Designing a minibinder for a urease accessory protein

The target is a urease accessory protein from Microbacteriaceae, possibly just one domain of it. Its binding site is a stretch of beta strands and the loops around them, offering backbone for hydrogen bonding alongside both hydrophobic and charged side chains.

Target sequence: MAVRAGDPRAHVDLVVGSLAPRLVSRTSNSAHVAVSAAGMLLLGGDVVHVEVDVGPDSTLELEDVGGTVAYPATGAASRWTLDARVGSGGTLLWRALPLVVAEGARVERRTELGLDTGARAVIRETIVLGRQGESGGTLTSQVSIADADGPVLFETLEVDGSAPEPGVLGPARVLDAVVAVGFRPGAEPGAMQLDQPGAVARHLGDQTHESRLDDVWARWSTGARSLGGVVAPAPASGGSPPREVEARSIE

Starting binder, 64 residues: MSKEEKLLAEATNESLTELAKELKKEQGGFPSVIKSPHIIEIQTNQFKRKYIVKDGEILDMEEL

The predicted pose of the binder on its target:
């Protein structure tokens, strides 16, 4: 399944497949799309592939509203992939709900993002090791981000829920991150600064509610929207004729 | 120098992927390696460190 947003006239192209996309809202230069996997689960050998194309000077907010549980597998690992491209001056905001890696699950996760000149993105991803009261399975995750001038960010993450302290003190371990690329995000203590404008904020802990990255997401995504020139709906006023939502003037 | 230090100094996507796997074998848990062109940040359940790497050499390390 692929999701594509934006061209000179606001255009949202939703393809129904293993994911169920829904348009939540749209302005003249932005769209908010919610997606969920059918059944909200990954079984061994399952393949989920998401393709995203954000047009020039357009903003796409893409939200995983269901979250996902990867279940134990006896065969091949499940695979979850994202391939995204952001056109010149465009903005991608990706907010995933947690991926829960259940005990005995094996997951391969891969994200590839290409940024055209002046494009930007903010990505929120959360991994939870195990359901309540269990150790988690294994996950390999790689993120590769490049722009017109070359590599911007590479991340590799190796997860093994059967770590030396399995089942110590209650709930599953949490790996949470917000990544900003293509612009200088607002200050965040402890965030990794990239060689180019961008930063990574991470949380490694025992529970999801211990993460403060909801606030980081809110601040960094607001900054990205502002740089993208997201048009707010015109306020209604007495005596004024309704205004048309105007197409953005770009490709 | 150790196998891990060689992989870190090489600083390719492939060498850092192998480094994360080696850290997982030694420590378990969830080692994370993030790189931009010259800055590498490694976080495990035991440490968080920032390295500056250029041309096959580790130029600096900071405990975070």
């Amino acid at each position: 399944m692929a999701v594509r947003a934006g061209d000179p006239r606001a255009h949202v192209d939703l393809v129904v497949g293993s994911l169920a996309p829904r348009l939540v809202s749209r302005t003249s230069n932005s769209a908010h799309v919610a997606v969920s996997a059918a059944g909200m689960l990954l079984l061994g050998g399952d393949v989920v592939h998401v393709e995203v194309d954000v047009g020039p000077d357009s903003t796409l907010e893409l939200e995983d509203v269901g979250g996902t549980v990867a279940y134990p597998a006896t065969g091949a690992a499940s695979r979850w992939t994202l391939d995204a491209r952001v056109g010149s001056g465009g903005t991608l905001l990706w907010r995933a709900l947690p991926l829960v890696v259940a005990e005995g699950a094996r997951v391969e996760r891969r994200t590839e993002l290409g940024l055209d000149t002046g494009a930007r993105a903010v990505i929120r991803e959360t991994i939870v090791l195990g359901r309540q009261g269990e150790s988690g399975g294994t996950l390999t995750s790689q993120v590769s981000i490049a722009d017109a001038d070359g590599p911007v960010l590479f991340e590799t993450l190796e997860v093994d829920g059967s770590a030396p302290e399995p089942g110590v003190l209650g709930p599953a371990r949490v790996l949470d991150a917000v990544v900003a690329v293509g612009f200088r995000p607002g200050a965040e203590p402890g965030a990794m600064q990239l060689d180019q404008p961008g930063a990574v904020a991470r949380h490694l802990g025992d529970q999801t509610h211990e993460s403060r990255l909801d606030d980081v997401w809110a601040r960094w995504s607001t900054g990205a929207r502002s740089l993208g020139g997201v048009v707010a709906p015109a306020p209604a006023s007495g005596g004024s004729p309704p205004r048309e939502v105007e197409a953005r003037s770009i490709e | 120098m150790s196998k891990e230090e060689k992989l870190l100094a090489e600083a390719t996507n492939e060498s850092l992927t192998e480094l994360a796997k080696e850290l997982k074998k030694e420590q378990g848990g969830f080692p994370s390696v993030i790189k931009s062109p010259h800055i590498i940040e490694i976080q495990t359940n035991q440490f968080k460190r920032k390295y500056i790497v250029k041309d096959g050499e580790i130029l600096d390390m900071e405990e975070l």

The binder's first strand pairs with the target strand running from F154 to E158. Its second helix lies over that same stretch, while its second and third strands reach the target loop around M192. All structures and binding changes described here come from computation, and none has been observed in an experiment.

Binder K35, in the first strand, makes a backbone hydrogen bond with target F154. Does K35→R make the binder less effective? Yes, it is predicted to be far less effective. Arginine keeps the bond and adds packing against F154, and binder F30 gains contacts. However, binder P31 loses its backbone bond to target E158, and binder K21 and Q43 lose packing. The bulkier side chain may disturb the pairing further along the strand.

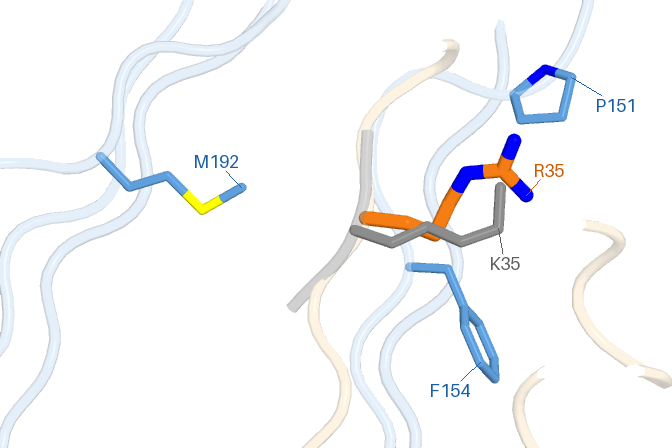
K35→R near target P151, F154 and M192, with the old side chain gray, the new one orange and target residues blue. Only one of the repeated predictions is pictured each time, with dashes for its possible hydrogen bonds; the text goes by what most predictions agree on, which may be fewer bonds.

Does T17→Y, which replaces a helix residue hydrogen bonded to target Q142, improve binding, or is it a liability? It is a predicted liability. Tyrosine rests against Q142 without the hydrogen bond, and binder K48 loses its bond to the backbone of target G190. A small polar side chain seems to suit this spot better than a ring.

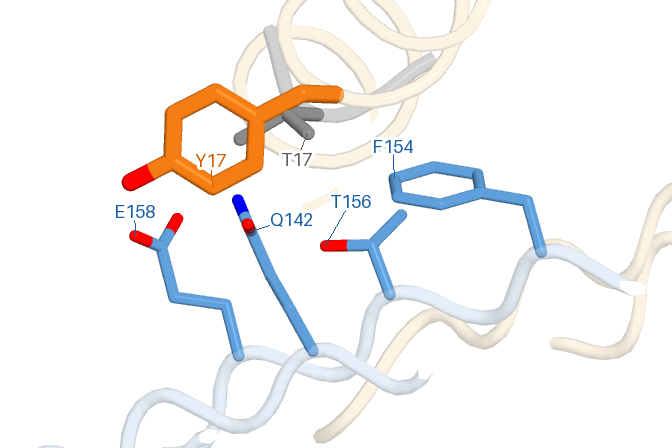
T17→Y beside target Q142, F154, T156 and E158.

Binder I34 lies against target L153, E155, M192, V200 and R202, while binder E41 touches M192 and forms a salt bridge with R202. Is I34→W + E41→A an upgrade over the best design so far? No, it is modelled as a large downgrade. Both positions lose target R202, and binder S36 and H38 each lose a hydrogen bond to target D195. Tryptophan may be too bulky or alanine too small, but this mutant cannot separate them.

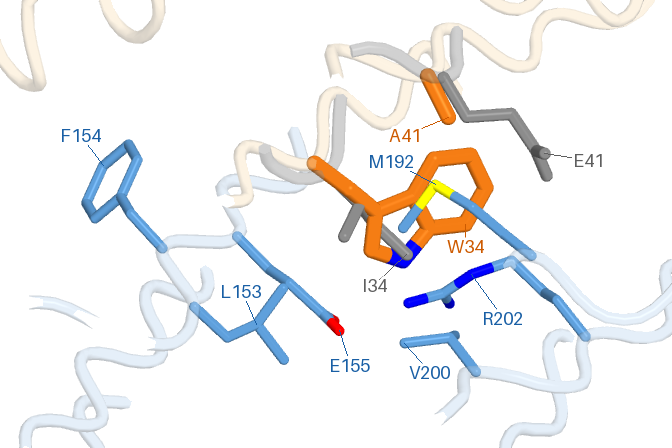
I34→W + E41→A among target L153, E155, M192, V200 and R202.

Good or bad for binding: N13→T, at a helix position that leans on target F154? Very bad, by prediction. The mutant has no reliable bound arrangement, so there are no contacts to explain the loss. Threonine's branched side chain is often awkward in helices, which might contribute.

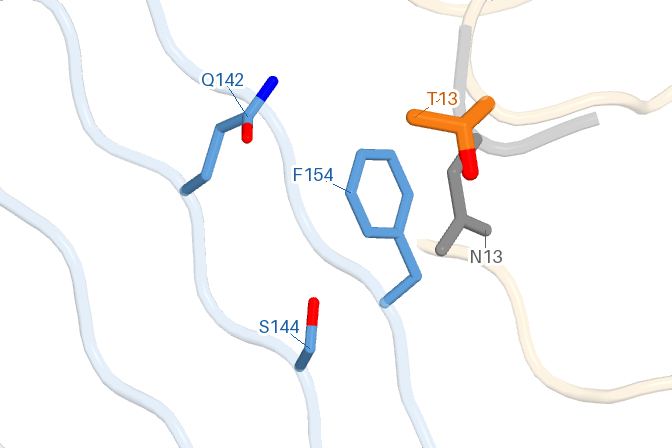
N13→T near target Q142, S144 and F154.

Binder K35 pairs with the backbone of target F154, and loop residue N45 has no steady partner. Does K35→R + N45→Q make the binder less effective? Yes, predicted binding is weaker. Arginine again packs against target F154, and the backbone bond from binder P31 to target E158 again disappears. Q45 reaches target G167. The penalty is smaller than with K35→R alone, suggesting that the longer glutamine offsets part of it.

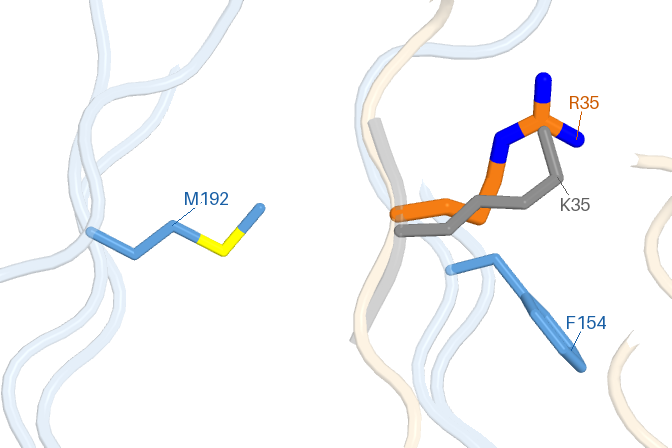
The K35→R edit beside target F154 and M192.

Binder K24 forms a salt bridge from the helix to target E158, and binder F30 nestles among target L129, V159, R173 and L175. Does K24→Y + F30→S help binding, or is it a liability? It is computed to be a severe liability. No dependable complex emerges. Losing the positive charge, the large hydrophobic ring or both could be responsible.

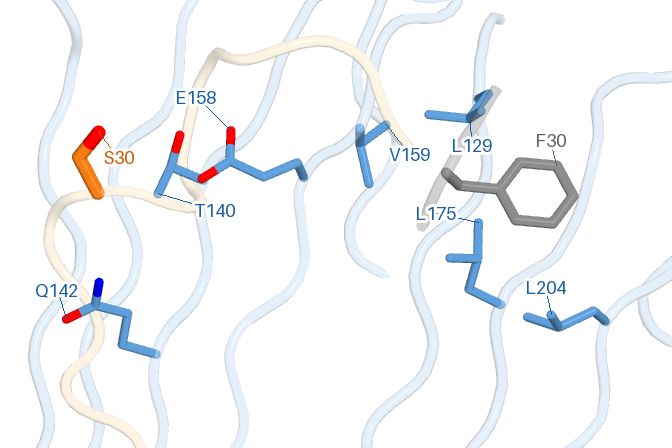
F30→S, with the mutant laid onto the earlier design's pose, near target L129, V159, L175 and L204.

Is Q43→K, on the second strand where glutamine touches target L204, an upgrade? No, it is a steep predicted downgrade. The binder cannot be placed on the target with confidence. One possibility is that lysine's positive charge is unwelcome beside target L204 and the similarly charged R202.

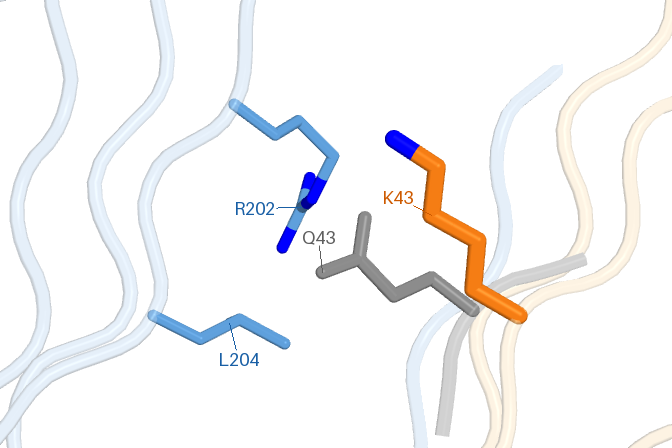
Q43→K next to target R202 and L204.

Good or bad for binding: E41→Y, replacing the second-strand glutamate that touches target M192 and forms a salt bridge with target R202? Very good, in the prediction. Tyrosine packs against target M192 and Q193 and hydrogen bonds to the Q193 backbone, and binder K48 now meets M192 too. Covering this loop with a ring apparently outweighs the lost salt bridge. This mutant replaces the start as the best design so far.

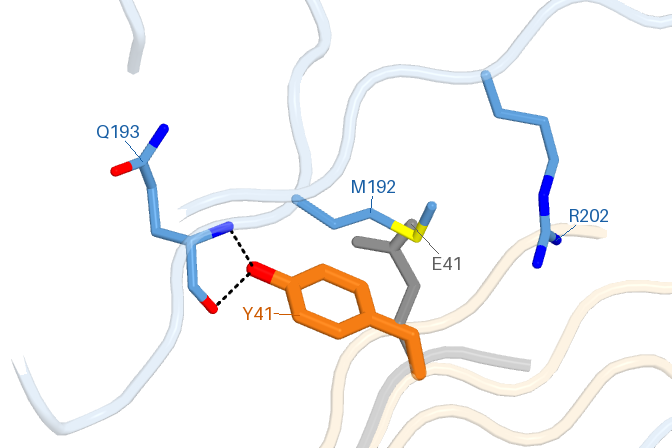
E41→Y with target M192, Q193 and R202.

Does Q27→Y, at a helix position with no lasting target contact, make the binder less effective? No, it is expected to be about equally effective. Tyrosine finds no partner either, which probably explains the indifference, although binder S36 trades a bond to target D195 for one to the backbone of target V152. The edit is not kept.

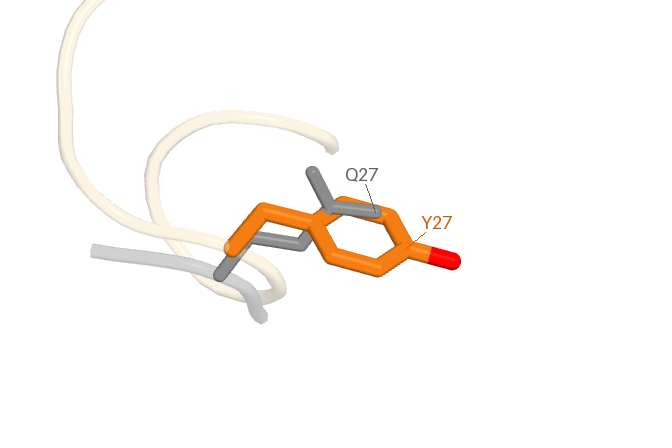
Q27→Y, with the old binder laid onto the new pose and no target residue close enough to draw.

In the best design so far, binder F30 only grazes target L157, E158 and G167. Does F30→V improve binding, or is it a liability? It is a liability, as modelled. Valine settles against target V159 and L175, so the contacts alone do not explain the decline. The larger ring may fill this region better than its light contacts suggest.

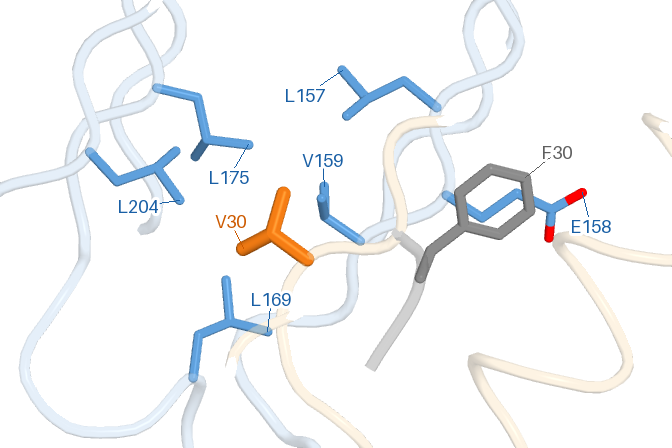
F30→V near target L157, V159 and L175, with the old binder laid onto the new pose.

Binder F30 has those same light contacts, and binder N45 brushes target E165, G167 and L169. Is F30→L + N45→T an upgrade? No, it is a predicted downgrade. Leucine packs against target L129, V159, A172, L175 and L204, while threonine makes only glancing contacts. Binder S32 loses its hydrogen bond to target R202, a cost that the added packing may fail to repay.

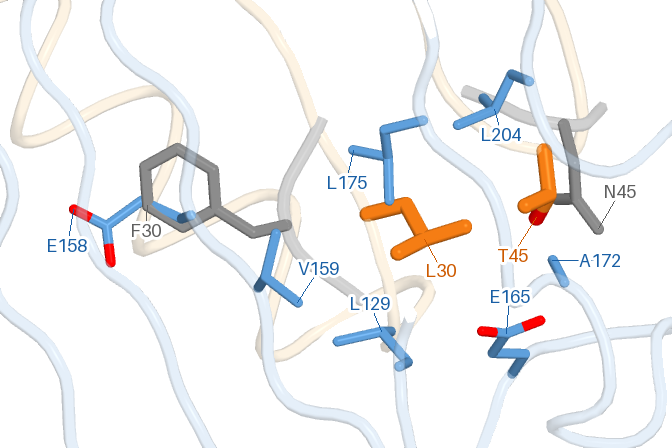
F30→L + N45→T near target V159, E165, A172, L175 and L204, with the old binder overlaid on the new pose.

Binder T17 now only skims target Q142, F154 and T156, and binder F30 remains loosely against target L157, E158 and G167. Good or bad for binding: T17→H + F30→N? The computed outcome is very bad. Histidine hydrogen bonds to target Q142, T156 and E158, and asparagine to the backbone of target D160 and A172. Those bonds may not cover the cost of placing a polar amide against hydrophobic target V159 and L175, though either edit could be at fault.

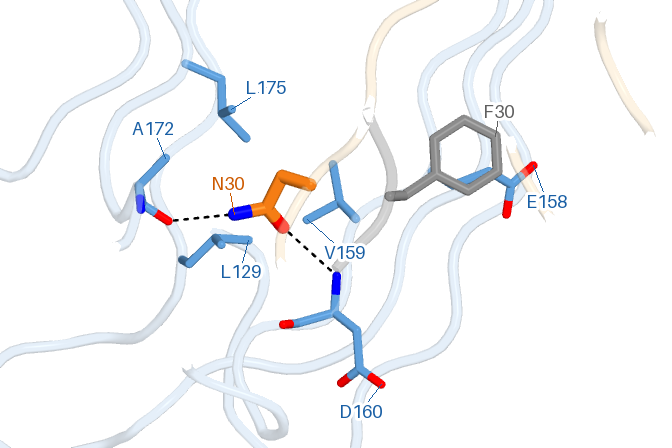
F30→N near target V159, D160, A172 and L175, with the old binder overlaid on the new pose.

Binder P37, in a loop, rests on target D195, and binder K48, in the third strand, on target M192. Does P37→G + K48→L make the binder less effective? No, it is predicted to be more effective. Glycine makes only faint contact, leucine stays on M192, and binder S36 exchanges some contact with D195 for a bond to the backbone of target V152. A more flexible loop or a greasier partner for methionine could explain the gain. Both edits are carried forward.

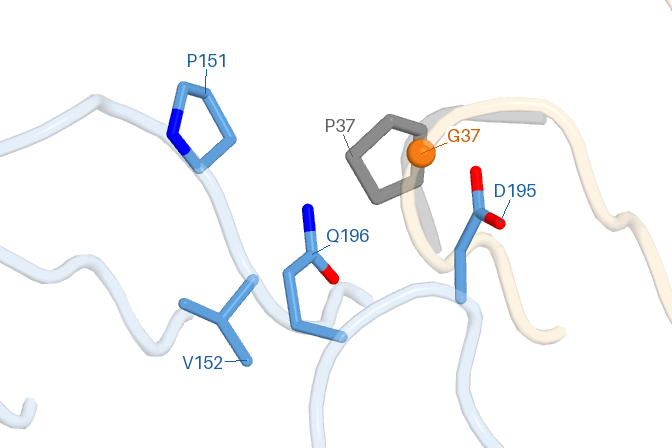
P37→G beside target P151, V152, D195 and Q196.

Binder N13 touches target F154, while binder N45 now bonds backbone to backbone with target G167 and lies against target L169 and G170. Does N13→K + N45→T help or hinder binding? Neither; it is roughly neutral in the prediction. Lysine keeps the F154 contact and adds a hydrogen bond to target S144, whereas threonine largely lets go of the target loop. Gain and loss may cancel, and neither edit is kept.

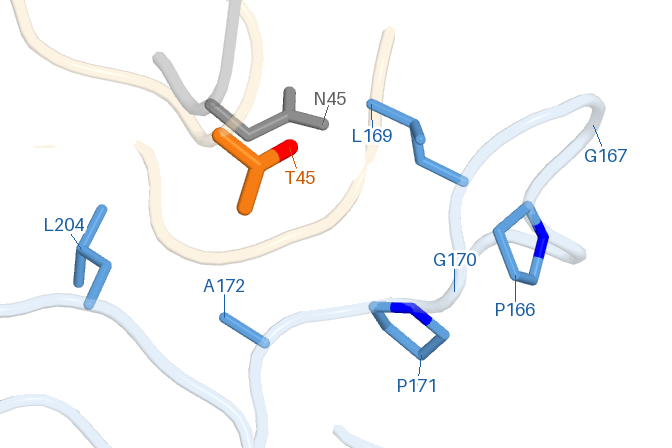
N45→T by target G167, L169, G170 and A172.

Binder G29 lightly meets target P166 and G167, and binder S32 hydrogen bonds to target E155 and R202 while touching V168. Is G29→Y + S32→M an upgrade? No, it is modelled as a downgrade. Y29 makes a backbone bond with target D160 and packs against E165 and P166. Methionine contacts target E155, L157, M192 and R202 but cannot replace serine's hydrogen bonds, which may leave the charged pair less well satisfied. Neither edit is tested alone.

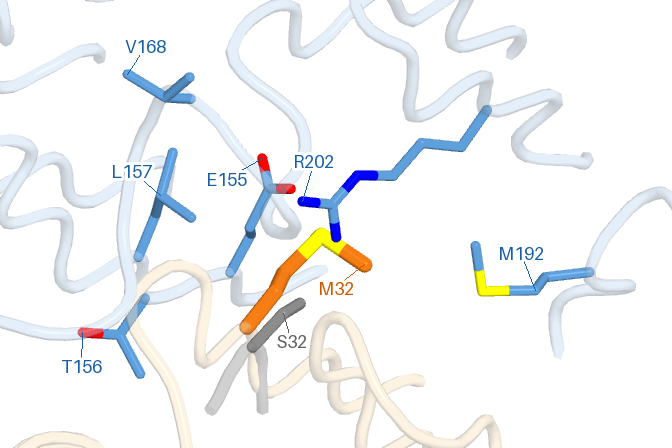
S32→M among target E155, L157, M192 and R202.

Good or bad for binding: H38→A, at a loop residue whose backbone bonds to target D195? Neither, as predicted binding stays about the same. Alanine preserves the bond, which needs only the main chain, so the histidine ring looks dispensable here. The best design so far retains H38.

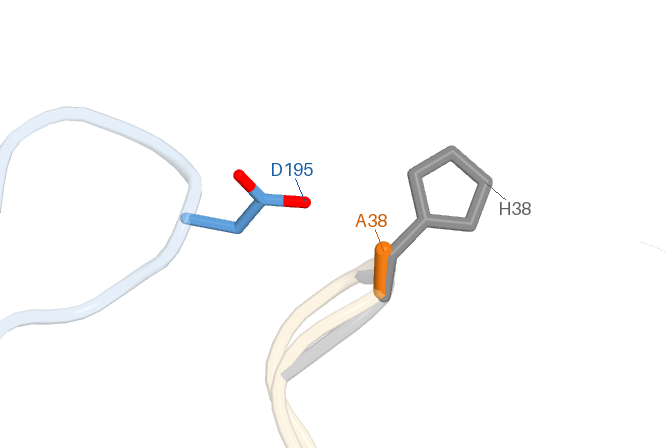
H38→A next to target D195.

Binder A20, in the helix, scarcely reaches target T156, while binder Y41 covers target M192 and Q193 and bonds to the Q193 backbone. Does A20→L + Y41→F make the binder less effective? No, it is computed to be about as effective. Leucine packs against target T156 and L157, and phenylalanine keeps the ring contacts without the hydrogen bond. Either the hydroxyl matters little or leucine compensates for its loss. The pair is not carried forward.

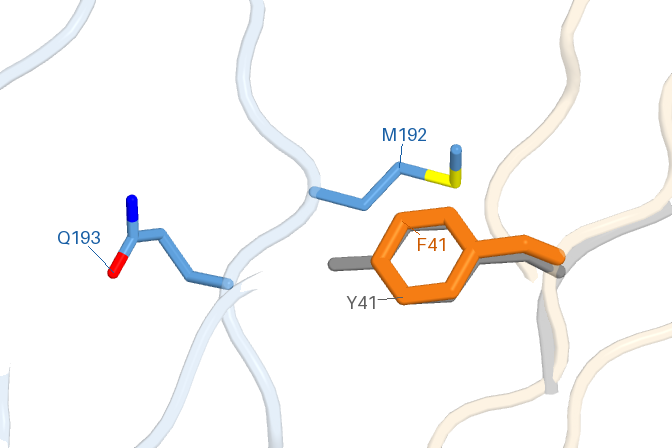
Y41→F against target M192 and Q193.

Binder P31 now only brushes target T156, L157, E158 and V168, and binder L48 sits on target M192. Does P31→V + L48→M improve binding, or is it a liability? It improves predicted binding. V31 forms a backbone hydrogen bond with target E158, methionine stays on M192, and binder F30 gains contact with target R202. Valine favors strands and has the backbone NH that proline lacks, a plausible reason, although the methionine may also contribute. Both edits are kept.

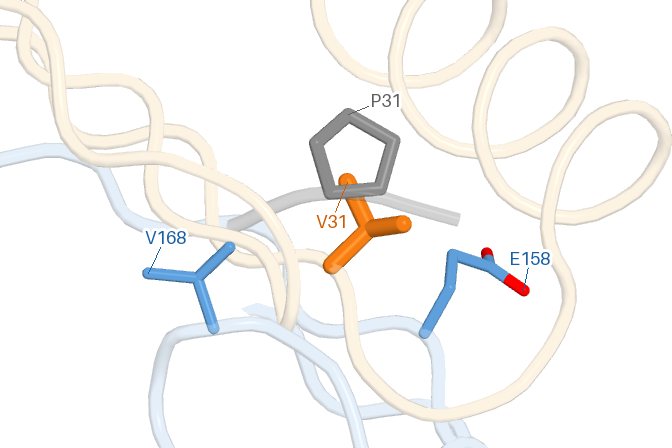
P31→V beside target E158 and V168.

The best design overall is this last mutant, which differs from the start by P31→V + P37→G + E41→Y + K48→M. It is predicted to bind far better than the start, with a confidently modelled interface.

Final sequence: MSKEEKLLAEATNESLTELAKELKKEQGGFVSVIKSGHIIYIQTNQFMRKYIVKDGEILDMEEL

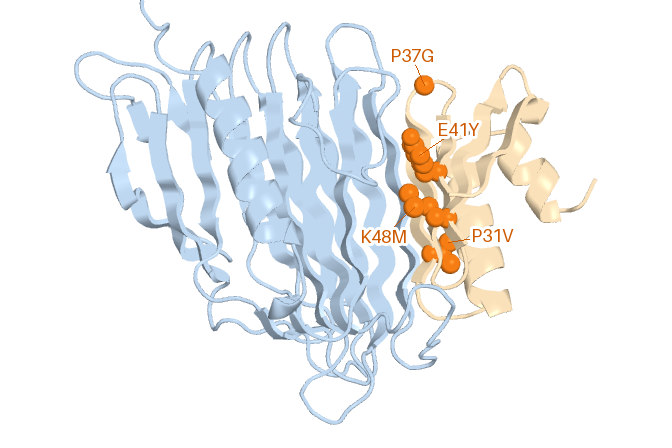
The whole final complex, with the target pale blue, the binder pale orange and side chains that differ from the start as orange spheres.

What does this target want from a binder? The predictions favor a well-paired strand, with binder positions 31, 33 and 35 bonding to the backbone of target E158, T156 and F154. Along that binder strand, the favored design has phenylalanine at 30, a small hydroxyl at 32 for target E155 and R202, and a medium-sized hydrophobic side chain at 34. The clearest single gain is an aromatic ring at binder position 41, over target M192 and Q193. Valine at 31, glycine at 37 and a hydrophobic residue at 48 are also favored, though only as parts of paired edits.

The predictions argue against arginine at binder position 35, lysine at 43, threonine at 13 and a ring in place of the small polar threonine at 17. Every mutant that replaces binder F30 also fares worse, even when it gains contacts. Positions 27 and 38 appear more tolerant. Above all, the predictions favor covering the target's M192 loop while preserving the strand pairing and the polar bonds beside it.